Target, Rap1a immunity protein domain-containing protein: MKKLLAALLFAASAASAQVTGNTLLDNIESNEYMLKSHALGYITGIFQFTRGTAHCSPDGVTFGQARDVVHNYLKIEPKYRHLDGYVIVVVVFGATWPCKGQI

Starting nanobody, numbered sequentially along the chain: QVQLQESGGGLVQPGGSLRLSCAASGSFDIILYMGWYRQAPGKQREQVATILGEGYIIYADSVKGRFTISRDNAKNTVYLQMNSLKPEDTAVYYCNAASVDSGNTLSNSWGQGTQVTVSS

The predicted pose of the binder on its target:
Amino acid sequence: MKKLLAALLFAASAASAQVTGNTLLDNIESNEYMLKSHALGYITGIFQFTRGTAHCSPDGVTFGQARDVVHNYLKIEPKYRHLDGYVIVVVVFGATWPCKGQI
Amino acid sequence: QVQLQESGGGLVQPGGSLRLSCAASGSFDIILYMGWYRQAPGKQREQVATILGEGYIIYADSVKGRFTISRDNAKNTVYLQMNSLKPEDTAVYYCNAASVDSGNTLSNSWGQGTQVTVSS
């Protein structure tokens, strides 16, 4: 009973592990529409939520463009793909579309 | 917490060169992003050059072909080689880093700045 509960909690924790750069890359490049849509939703949710704080993209930047910037970074930088997807996406957006202001 | 220390600023004549260094120290697992911003008096800060990870590099258009950013991950140090300097490059140059600790917490850190003055 206690060992089964511990195994179930461990399995649920592993199944609900954070979205990583590896997860995003796999989903962006997937042939399955649902996986592509989940990656796009993840990236665009961060793009919209962090606009004006973590990044200052111009008004004309599209959700597809935001995804493509993230995708390009993930393709060329395998060393950091294990990091939290949120961390990667926020840093990529801030570097691509920096906010201006006094330091 | 991450501390950033810039060095290599100074006074140089137009057409001259300088090399800036920024060393990171303190408590972190990974420095995902290092880069250089600059701010002239009365102006907003602007991105000069940044390096994400090992080789994803972004330059401001005004410095492309003249400035080169590089990173030594073993020393947690970023460099900015500035060639063909112009009076318009006069500013305080700030090092910036985004770091991740063992708890996956993202932090953004700034150095105190180093003055670059390009004047005849």
């Amino acid at each position: 009973m206690k060992k089964l509960l511990a195994a179930l909690l461990f399995a649920a924790s592993a199944a609900s592990a954070q979205v990583t750069g590896n997860t995003l890359l796999d989903n962006i490049e997937s042939n399955e529409y649902m996986l592509k849509s989940h990656a796009l939703g993840y990236i665009t949710g961060i793009f919209q939520f962090t606009r004006g704080t973590a990044h200052c993209s111009p008004d004309g930047v599209t959700f597809g463009q935001a995804r493509d910037v993230v995708h390009n970074y993930l393709k060329i930088e395998p060393k950091y793909r294990h990091l939290d997807g949120y961390v990667i996406v926020v840093v990529v957006f801030g570097a691509t579309w920096p906010c201006k202001g006094q330091i | 917490q991450v501390q950033l220390q810039e060095s290599g600023g100074g006074l140089v004549q137009p057409g001259g060169s300088l090399r800036l260094s920024c060393a990171a120290s303190g408590s972190f697992d990974i420095i995902l992003y290092m880069g250089w911003y600059r701010q002239a008096p009365g102006k907003q800060r602007e991105q000069v050059a940044t390096i994400l990870g090992e080789g994803y590099i972004i330059y401001a258009d005004s410095v492309k072909g003249r400035f080169t950013i590089s990173r030594d991950n073993a020393k947690n140090t970023v460099y900015l080689q500035m060639n063909s300097l112009k009076p318009e490059d006069t500013a305080v140059y700030y090092c910036n880093a985004a770091s991740v600790d063992s708890g996956n917490t993202l932090s953004n850190s700034w150095g105190q700045g180093t003055q670059v003055t390009v004047s005849s």

All structures and outcomes here are computed predictions, and none has been checked by experiment.

## Mutant 1: positions 56 and 58

In the binder's CDR2, tyrosine 56 was changed to phenylalanine and isoleucine 58 to valine. Tyr56 had rested against target Tyr73 and Ile76, and Ile58 against target Ala95. The modelled interface deteriorated, leaving the starting design as the reference. Phe56 kept both neighbours and added a backbone hydrogen bond to target Glu77, but the shorter Val58 only grazed Ala95 and Thr96. Thinner packing may have contributed, though neither replacement was tested alone.

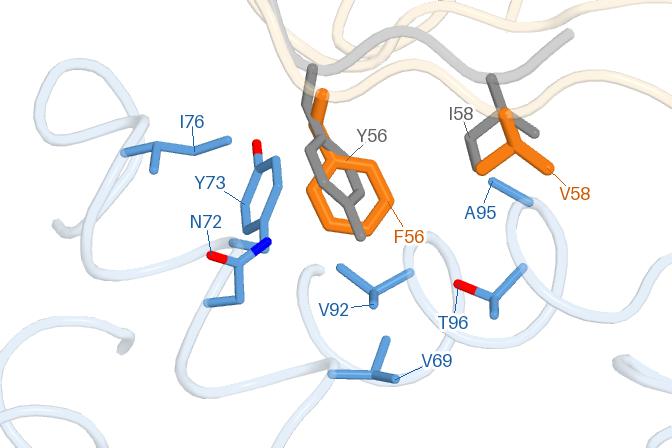
Tyrosine 56 to phenylalanine and isoleucine 58 to valine near target Tyr73, Ile76 and Ala95, with old side chains gray, new ones orange and target residues blue. Each close-up shows one of several predicted models, with close polar atoms joined by dashes; the text follows the consensus of the predictions, so the two can differ.

## Mutant 2: positions 56 and 106

Binder tyrosine 56, beside target Tyr73 and Ile76, became tryptophan, and CDR3 leucine 106, lying on target Val90 and Val91, became valine. The pair made the modelled interface deteriorate and was dropped. Trp56 found no new partners, while Val106 traded its predecessor's for target Val87. Valine may be too short for that hydrophobic patch, although the larger ring could share the blame.

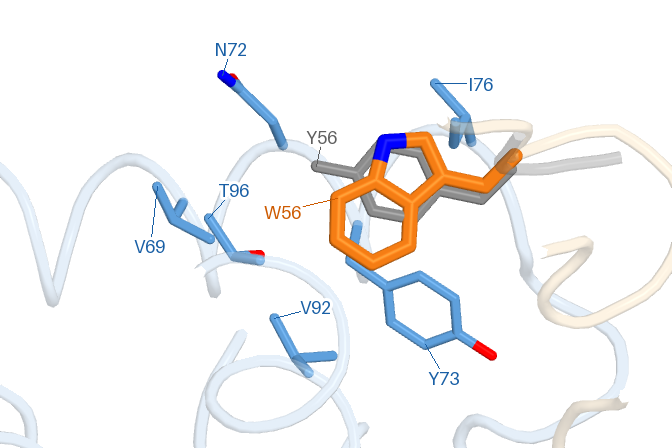
Tyrosine 56 to tryptophan, near target Tyr73 and Ile76.

## Mutant 3: position 52

Leucine 52 in CDR2, which contacted target Tyr73, Val91, Val92 and Ala95, was replaced by alanine. The modelled interface deteriorated, so leucine stayed. Ala52 merely brushed target Tyr73 and Glu77, and binder Ile58 came away from target Ala95. Hydrogen bonds appeared elsewhere, but in this sequence they apparently could not make up for the lost hydrophobic packing.

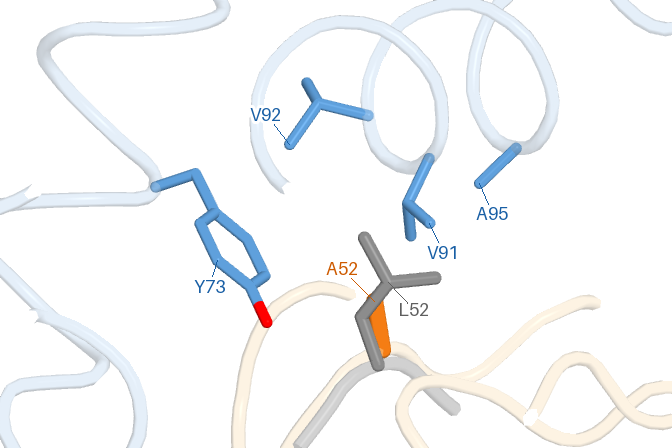
Leucine 52 to alanine, with target Tyr73, Val91, Val92 and Ala95.

## Mutant 4: positions 33 and 56

This mutant combined tyrosine 33 to arginine, in CDR1, with tyrosine 56 to phenylalanine. Tyr33 had touched target Val91 and Ala95, and Tyr56 target Tyr73 and Ile76. The modelled interface improved, and the mutant became the reference. Arg33 retained only Val91, against which its aliphatic stem could lie, while Phe56 held its partners without a hydroxyl. The contacts do not explain the gain, and neither replacement can be credited alone.

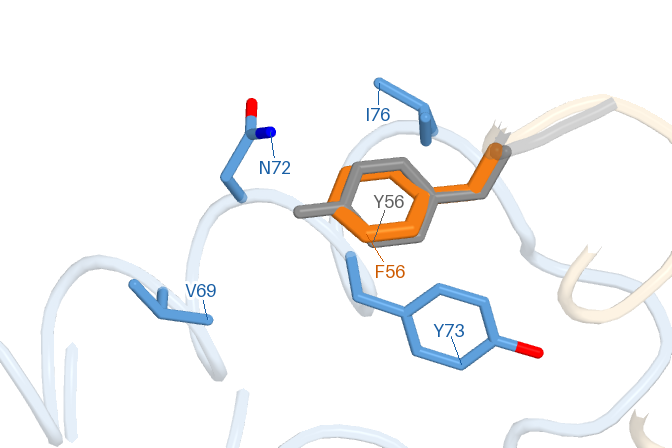
Tyrosine 56 to phenylalanine, beside target Tyr73 and Ile76.

## Mutant 5: positions 30 and 53

Isoleucine 30 to leucine in CDR1 was paired with glycine 53 to arginine in CDR2. Ile30 had sat against target Tyr80 and Leu83, and Gly53 had skimmed target Tyr73, Glu77 and Tyr80. A large deterioration of the modelled interface ruled the pair out. The binder could not be placed reliably, so no new contacts can be described. Arginine may not fit the space around the glycine, but the leucine's part is unknown.

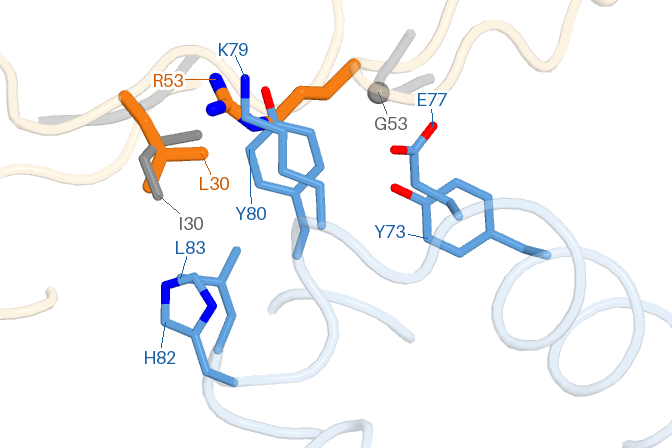
Isoleucine 30 to leucine and glycine 53 to arginine, laid onto the reference pose near target Tyr73, Glu77, Tyr80 and Leu83.

## Mutant 6: positions 33 and 52

Binder arginine 33, on target Val91, was returned to tyrosine, and leucine 52, on target Tyr73, Val91, Val92 and Ala95, was changed to proline. The modelled interface deteriorated sharply, and neither was kept. Tyr33 regained Ala95. Pro52 touched Ala95 and made a backbone hydrogen bond to Tyr73 but left both valines. Proline's rigid ring may have strained CDR2, and losing the arginine may have added to the cost.

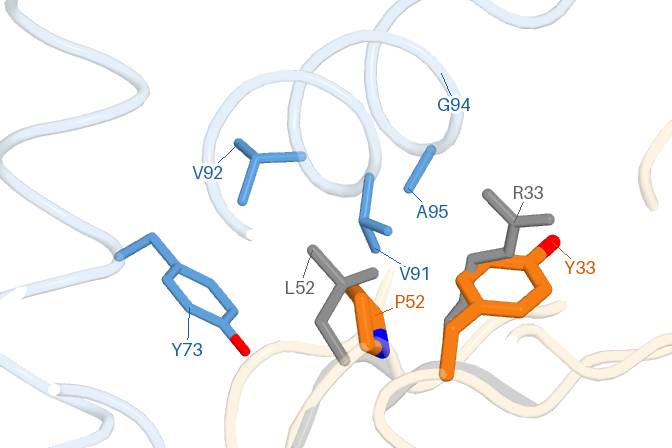
Leucine 52 to proline and arginine 33 to tyrosine, near target Tyr73, Val91, Val92 and Ala95.

## Mutant 7: positions 58 and 104

Binder isoleucine 58, next to target Ala95, became valine, and CDR3 asparagine 104, next to target Asp84, became glycine. The modelled interface was essentially unchanged, and the reference stood. Val58 made only glancing contact with Ala95, as did Gly104 with target Val87. Unless opposing effects cancelled, neither the extra carbon at 58 nor the amide at 104 mattered much here.

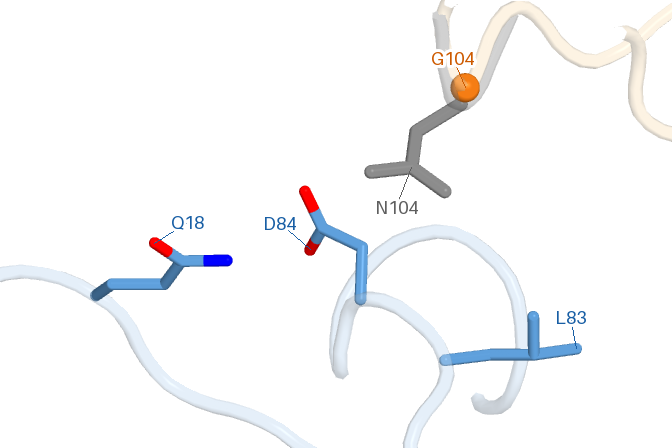
Asparagine 104 to glycine, near target Leu83 and Asp84.

## Mutant 8: positions 31 and 32

In CDR1, isoleucine 31 and leucine 32 were both changed to methionine. Ile31 had no stable partner, whereas Leu32 nestled against target Tyr80, Leu83 and Val91. With these replacements the modelled interface deteriorated, and they were set aside. Met31 scarcely reached Tyr80, and Met32 kept Val91 but otherwise moved to target Tyr73 and Ile88. Branched leucine may fit this hydrophobic patch better than a long, flexible chain.

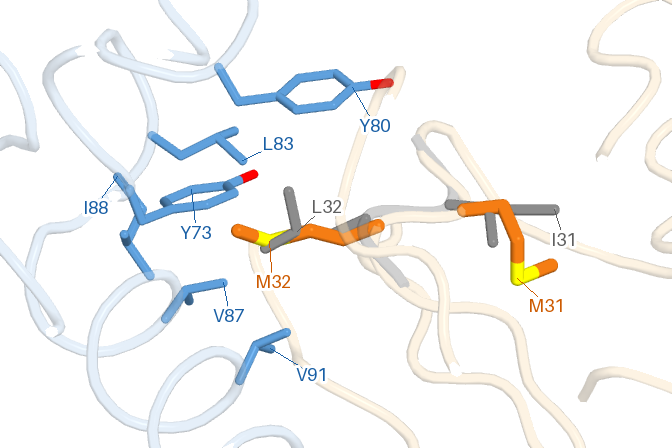
Leucine 32 to methionine and isoleucine 31 to methionine, near target Tyr73, Tyr80, Leu83, Ile88 and Val91.

## Mutant 9: position 58

Binder isoleucine 58, which leaned on target Ala95, was replaced by glycine. The modelled interface deteriorated, and isoleucine remained. Gly58 had no lasting contact, and binder Leu52 also lost Ala95. Since valine had been tolerated in mutant 7, a branched side chain here may serve to steady the strand as well as to touch the target.

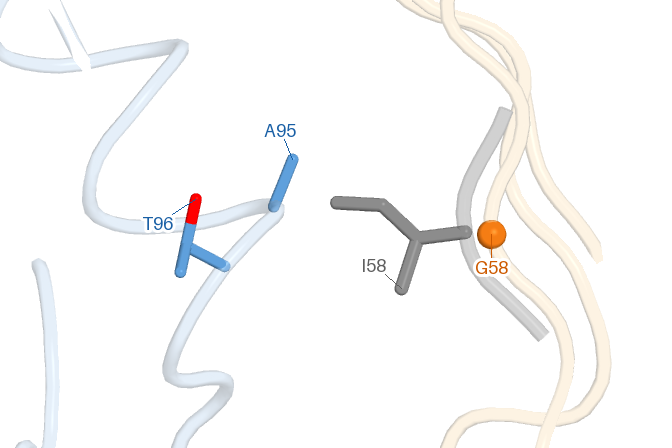
Isoleucine 58 to glycine, near target Ala95 and Thr96.

## Mutant 10: positions 53 and 104

Binder glycine 53, lightly touching target Tyr73, Glu77 and Tyr80, became histidine, while asparagine 104, against target Asp84, became leucine. The result was a severe deterioration of the modelled interface, and both were discarded. His53 met target Ile76 and Glu77, hydrogen bonding to the Ile76 backbone, and Leu104 found no partner. The whole binder shifted, loosening framework contacts with target Lys100, Gly101 and Gln102. Together with mutant 5, this suggests little room at 53, though neither mutant isolated that position.

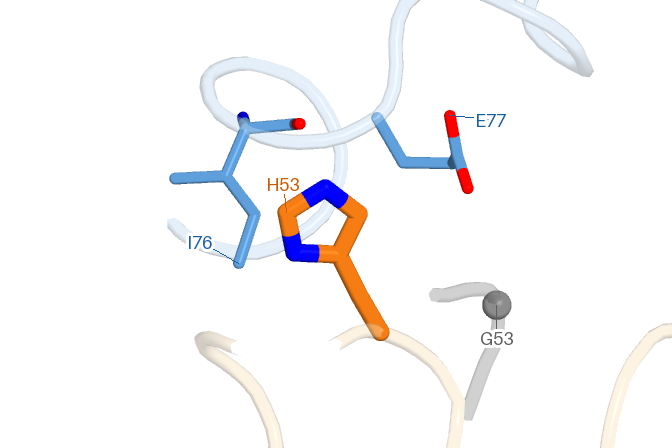
Glycine 53 to histidine near target Ile76 and Glu77, with the old binder laid onto the new pose.

## Mutant 11: positions 32 and 58

The binder received leucine 32 to tryptophan and isoleucine 58 to histidine. Leu32 had contacted target Tyr80, Leu83 and Val91, and Ile58 target Ala95. The modelled interface deteriorated greatly, so the reference was retained. No dependable pose emerged. Tryptophan may have overfilled the leucine's space, or polar histidine may have been ill suited to the surface near Ala95.

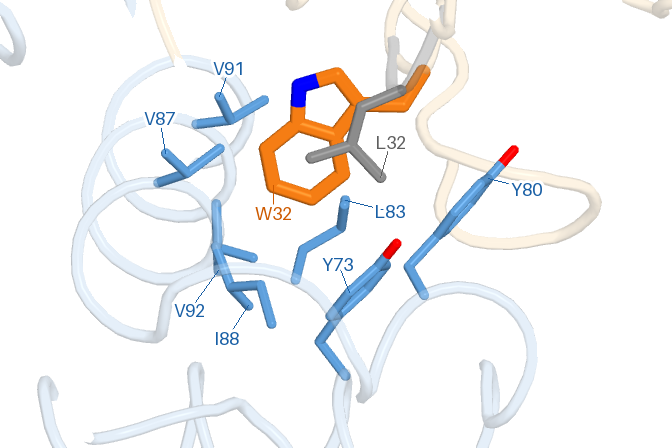
Leucine 32 to tryptophan, among target Tyr80, Leu83, Val87 and Val91.

## Mutant 12: position 52

Leucine 52 to alanine was tried again, now in a binder carrying Arg33 and Phe56. Leu52 still lay against target Tyr73, Val91, Val92 and Ala95. This time the modelled interface improved, giving a new reference. Ala52 itself hardly touched the target, but binder Arg33 reached Ala95 and hydrogen bonded to the Val91 backbone, and Phe56 gained a backbone hydrogen bond to target Glu77. Removing the leucine probably gave arginine room that the tyrosine in mutant 3 could not use in the same way. A replacement's value can depend on its neighbours.

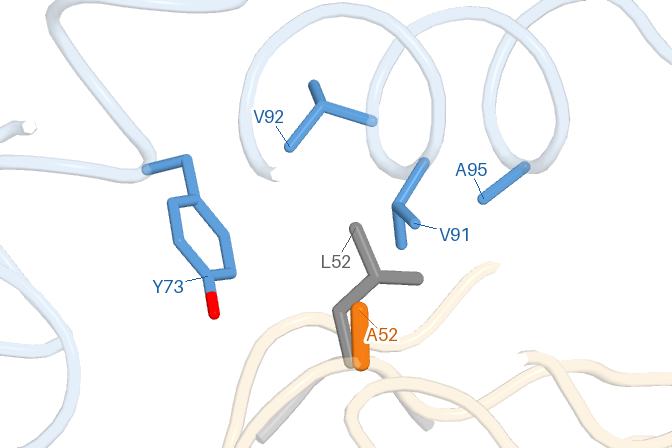
Leucine 52 to alanine, beside target Tyr73, Val91, Val92 and Ala95.

## Mutant 13: position 56

Binder phenylalanine 56 was changed to leucine. Its ring had touched target Tyr73, Ile76 and Val92, and its backbone had bonded to target Glu77. Here the modelled interface deteriorated, and phenylalanine was kept. Leu56 held Tyr73 and Val92 but lost Ile76 and the hydrogen bond. Hydrophobicity alone seemed insufficient, perhaps because a flat ring spans this patch more fully.

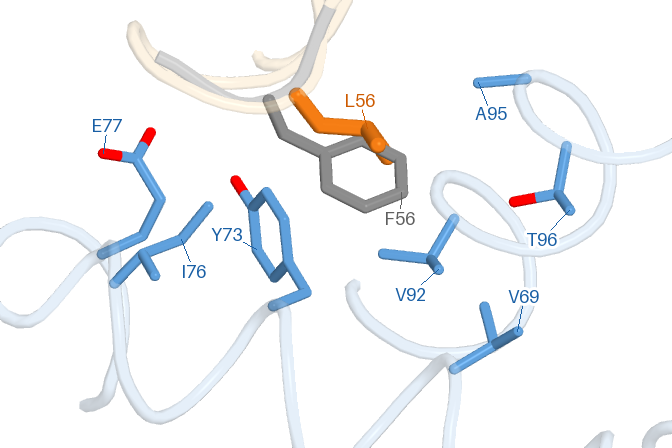
Phenylalanine 56 to leucine, near target Tyr73, Ile76, Glu77 and Val92.

## Mutant 14: position 31

Binder isoleucine 31, which had no consistent contact with the target, became valine. The modelled interface held steady, and the replacement was not carried forward. Val31 was equally uninvolved, which probably explains why the shorter side chain made no difference.

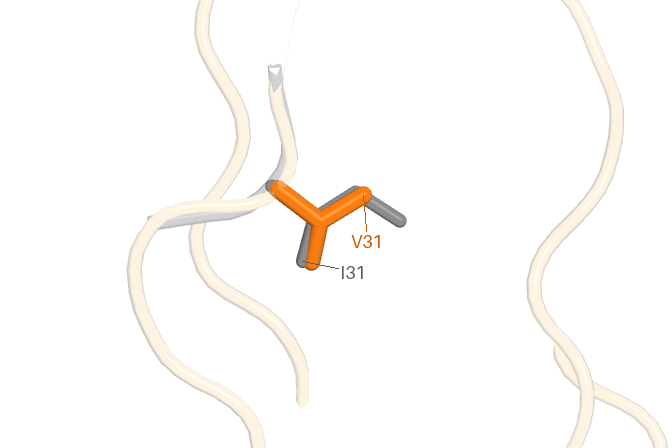
Isoleucine 31 to valine, with no target residue close enough to be drawn.

## Mutant 15: positions 55 and 108

Glycine 55 in CDR2 became lysine, and asparagine 108 in CDR3 became serine. Gly55 had made a backbone hydrogen bond to target Glu77, while Asn108 had no regular partner. The modelled interface improved, and this mutant took over as the reference. Lys55 preserved the hydrogen bond, and Ser108 stayed out of contact. Lysine's positive charge might offset the repulsion between binder Glu54 and target Glu77, which now lay close together. However, Lys55 formed no salt bridge, and the two replacements were not separated.

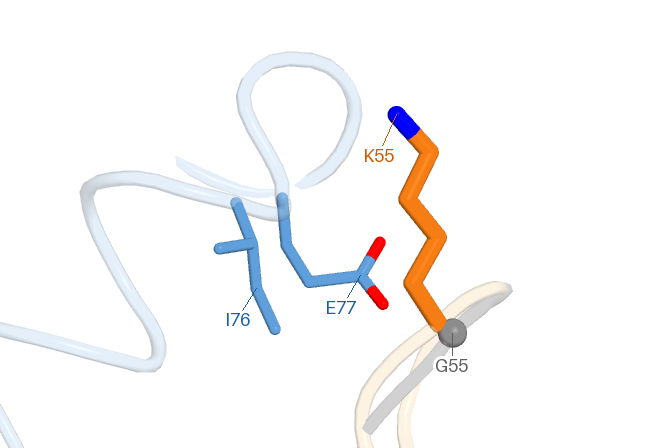
Glycine 55 to lysine, near target Ile76 and Glu77.

## Mutant 16: position 106

Binder leucine 106, which covered target Tyr86, Val90 and Val91, was replaced by alanine. The modelled interface deteriorated, so leucine was retained. Ala106 touched only target Val87, which binder Val100 in turn lost. This echoed the valine in mutant 2 and suggests that the position needs leucine's reach.

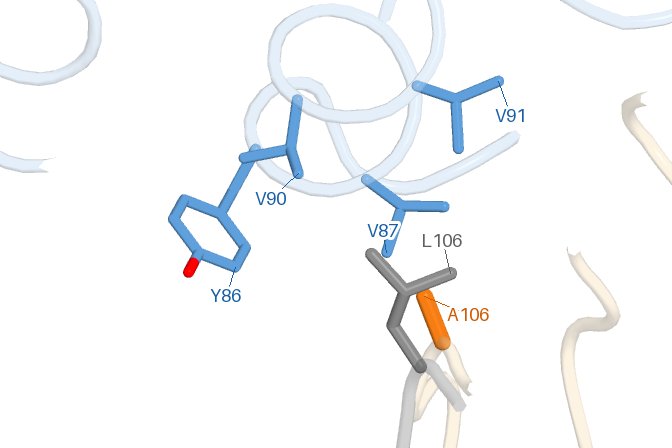
Leucine 106 to alanine, with target Tyr86, Val87, Val90 and Val91.

## The resulting design

Mutant 15 was the best design overall, with a confidently modelled interface that had greatly improved on the start. It carried tyrosine 33 to arginine, leucine 52 to alanine, glycine 55 to lysine, tyrosine 56 to phenylalanine and asparagine 108 to serine.

Final sequence: QVQLQESGGGLVQPGGSLRLSCAASGSFDIILRMGWYRQAPGKQREQVATIAGEKFIIYADSVKGRFTISRDNAKNTVYLQMNSLKPEDTAVYYCNAASVDSGNTLSSSWGQGTQVTVSS

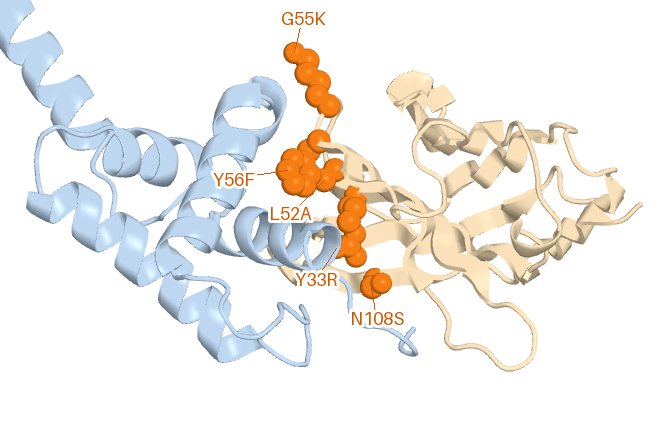
The final complex, with the target pale blue, the binder pale orange and side chains that differ from the start as orange spheres.

## What the target asks of a binder

The predictions favored well-fitted hydrophobic side chains on the target's helical surface. Binder Ile30 and Leu32 covered target Tyr80 and Leu83, with Leu32 extending to Val87 and Val91. Binder Leu106 spanned target Tyr86, Val90 and Val91, and an aromatic ring at 56 suited target Tyr73, Ile76 and Val92. Arginine at 33, bonded to the target's Val91 backbone, was favored alongside a small alanine at 52.

Polar contacts bordered this core. The binder backbone from 54 to 56 bonded to target Glu77, and binder Glu54 formed a salt bridge with target Lys79. Framework Arg45 and Gln47 bonded to the backbone of target Gly101 and Ala95, respectively, though these residues were never varied.

The predictions argued against leucine at 56, glycine at 58, a shorter side chain at 106, and alanine at 52 in the original tyrosine-bearing setting. On the less certain evidence of paired replacements, they also disfavored proline at 52, bulky residues in place of Gly53, and anything larger than leucine at 32.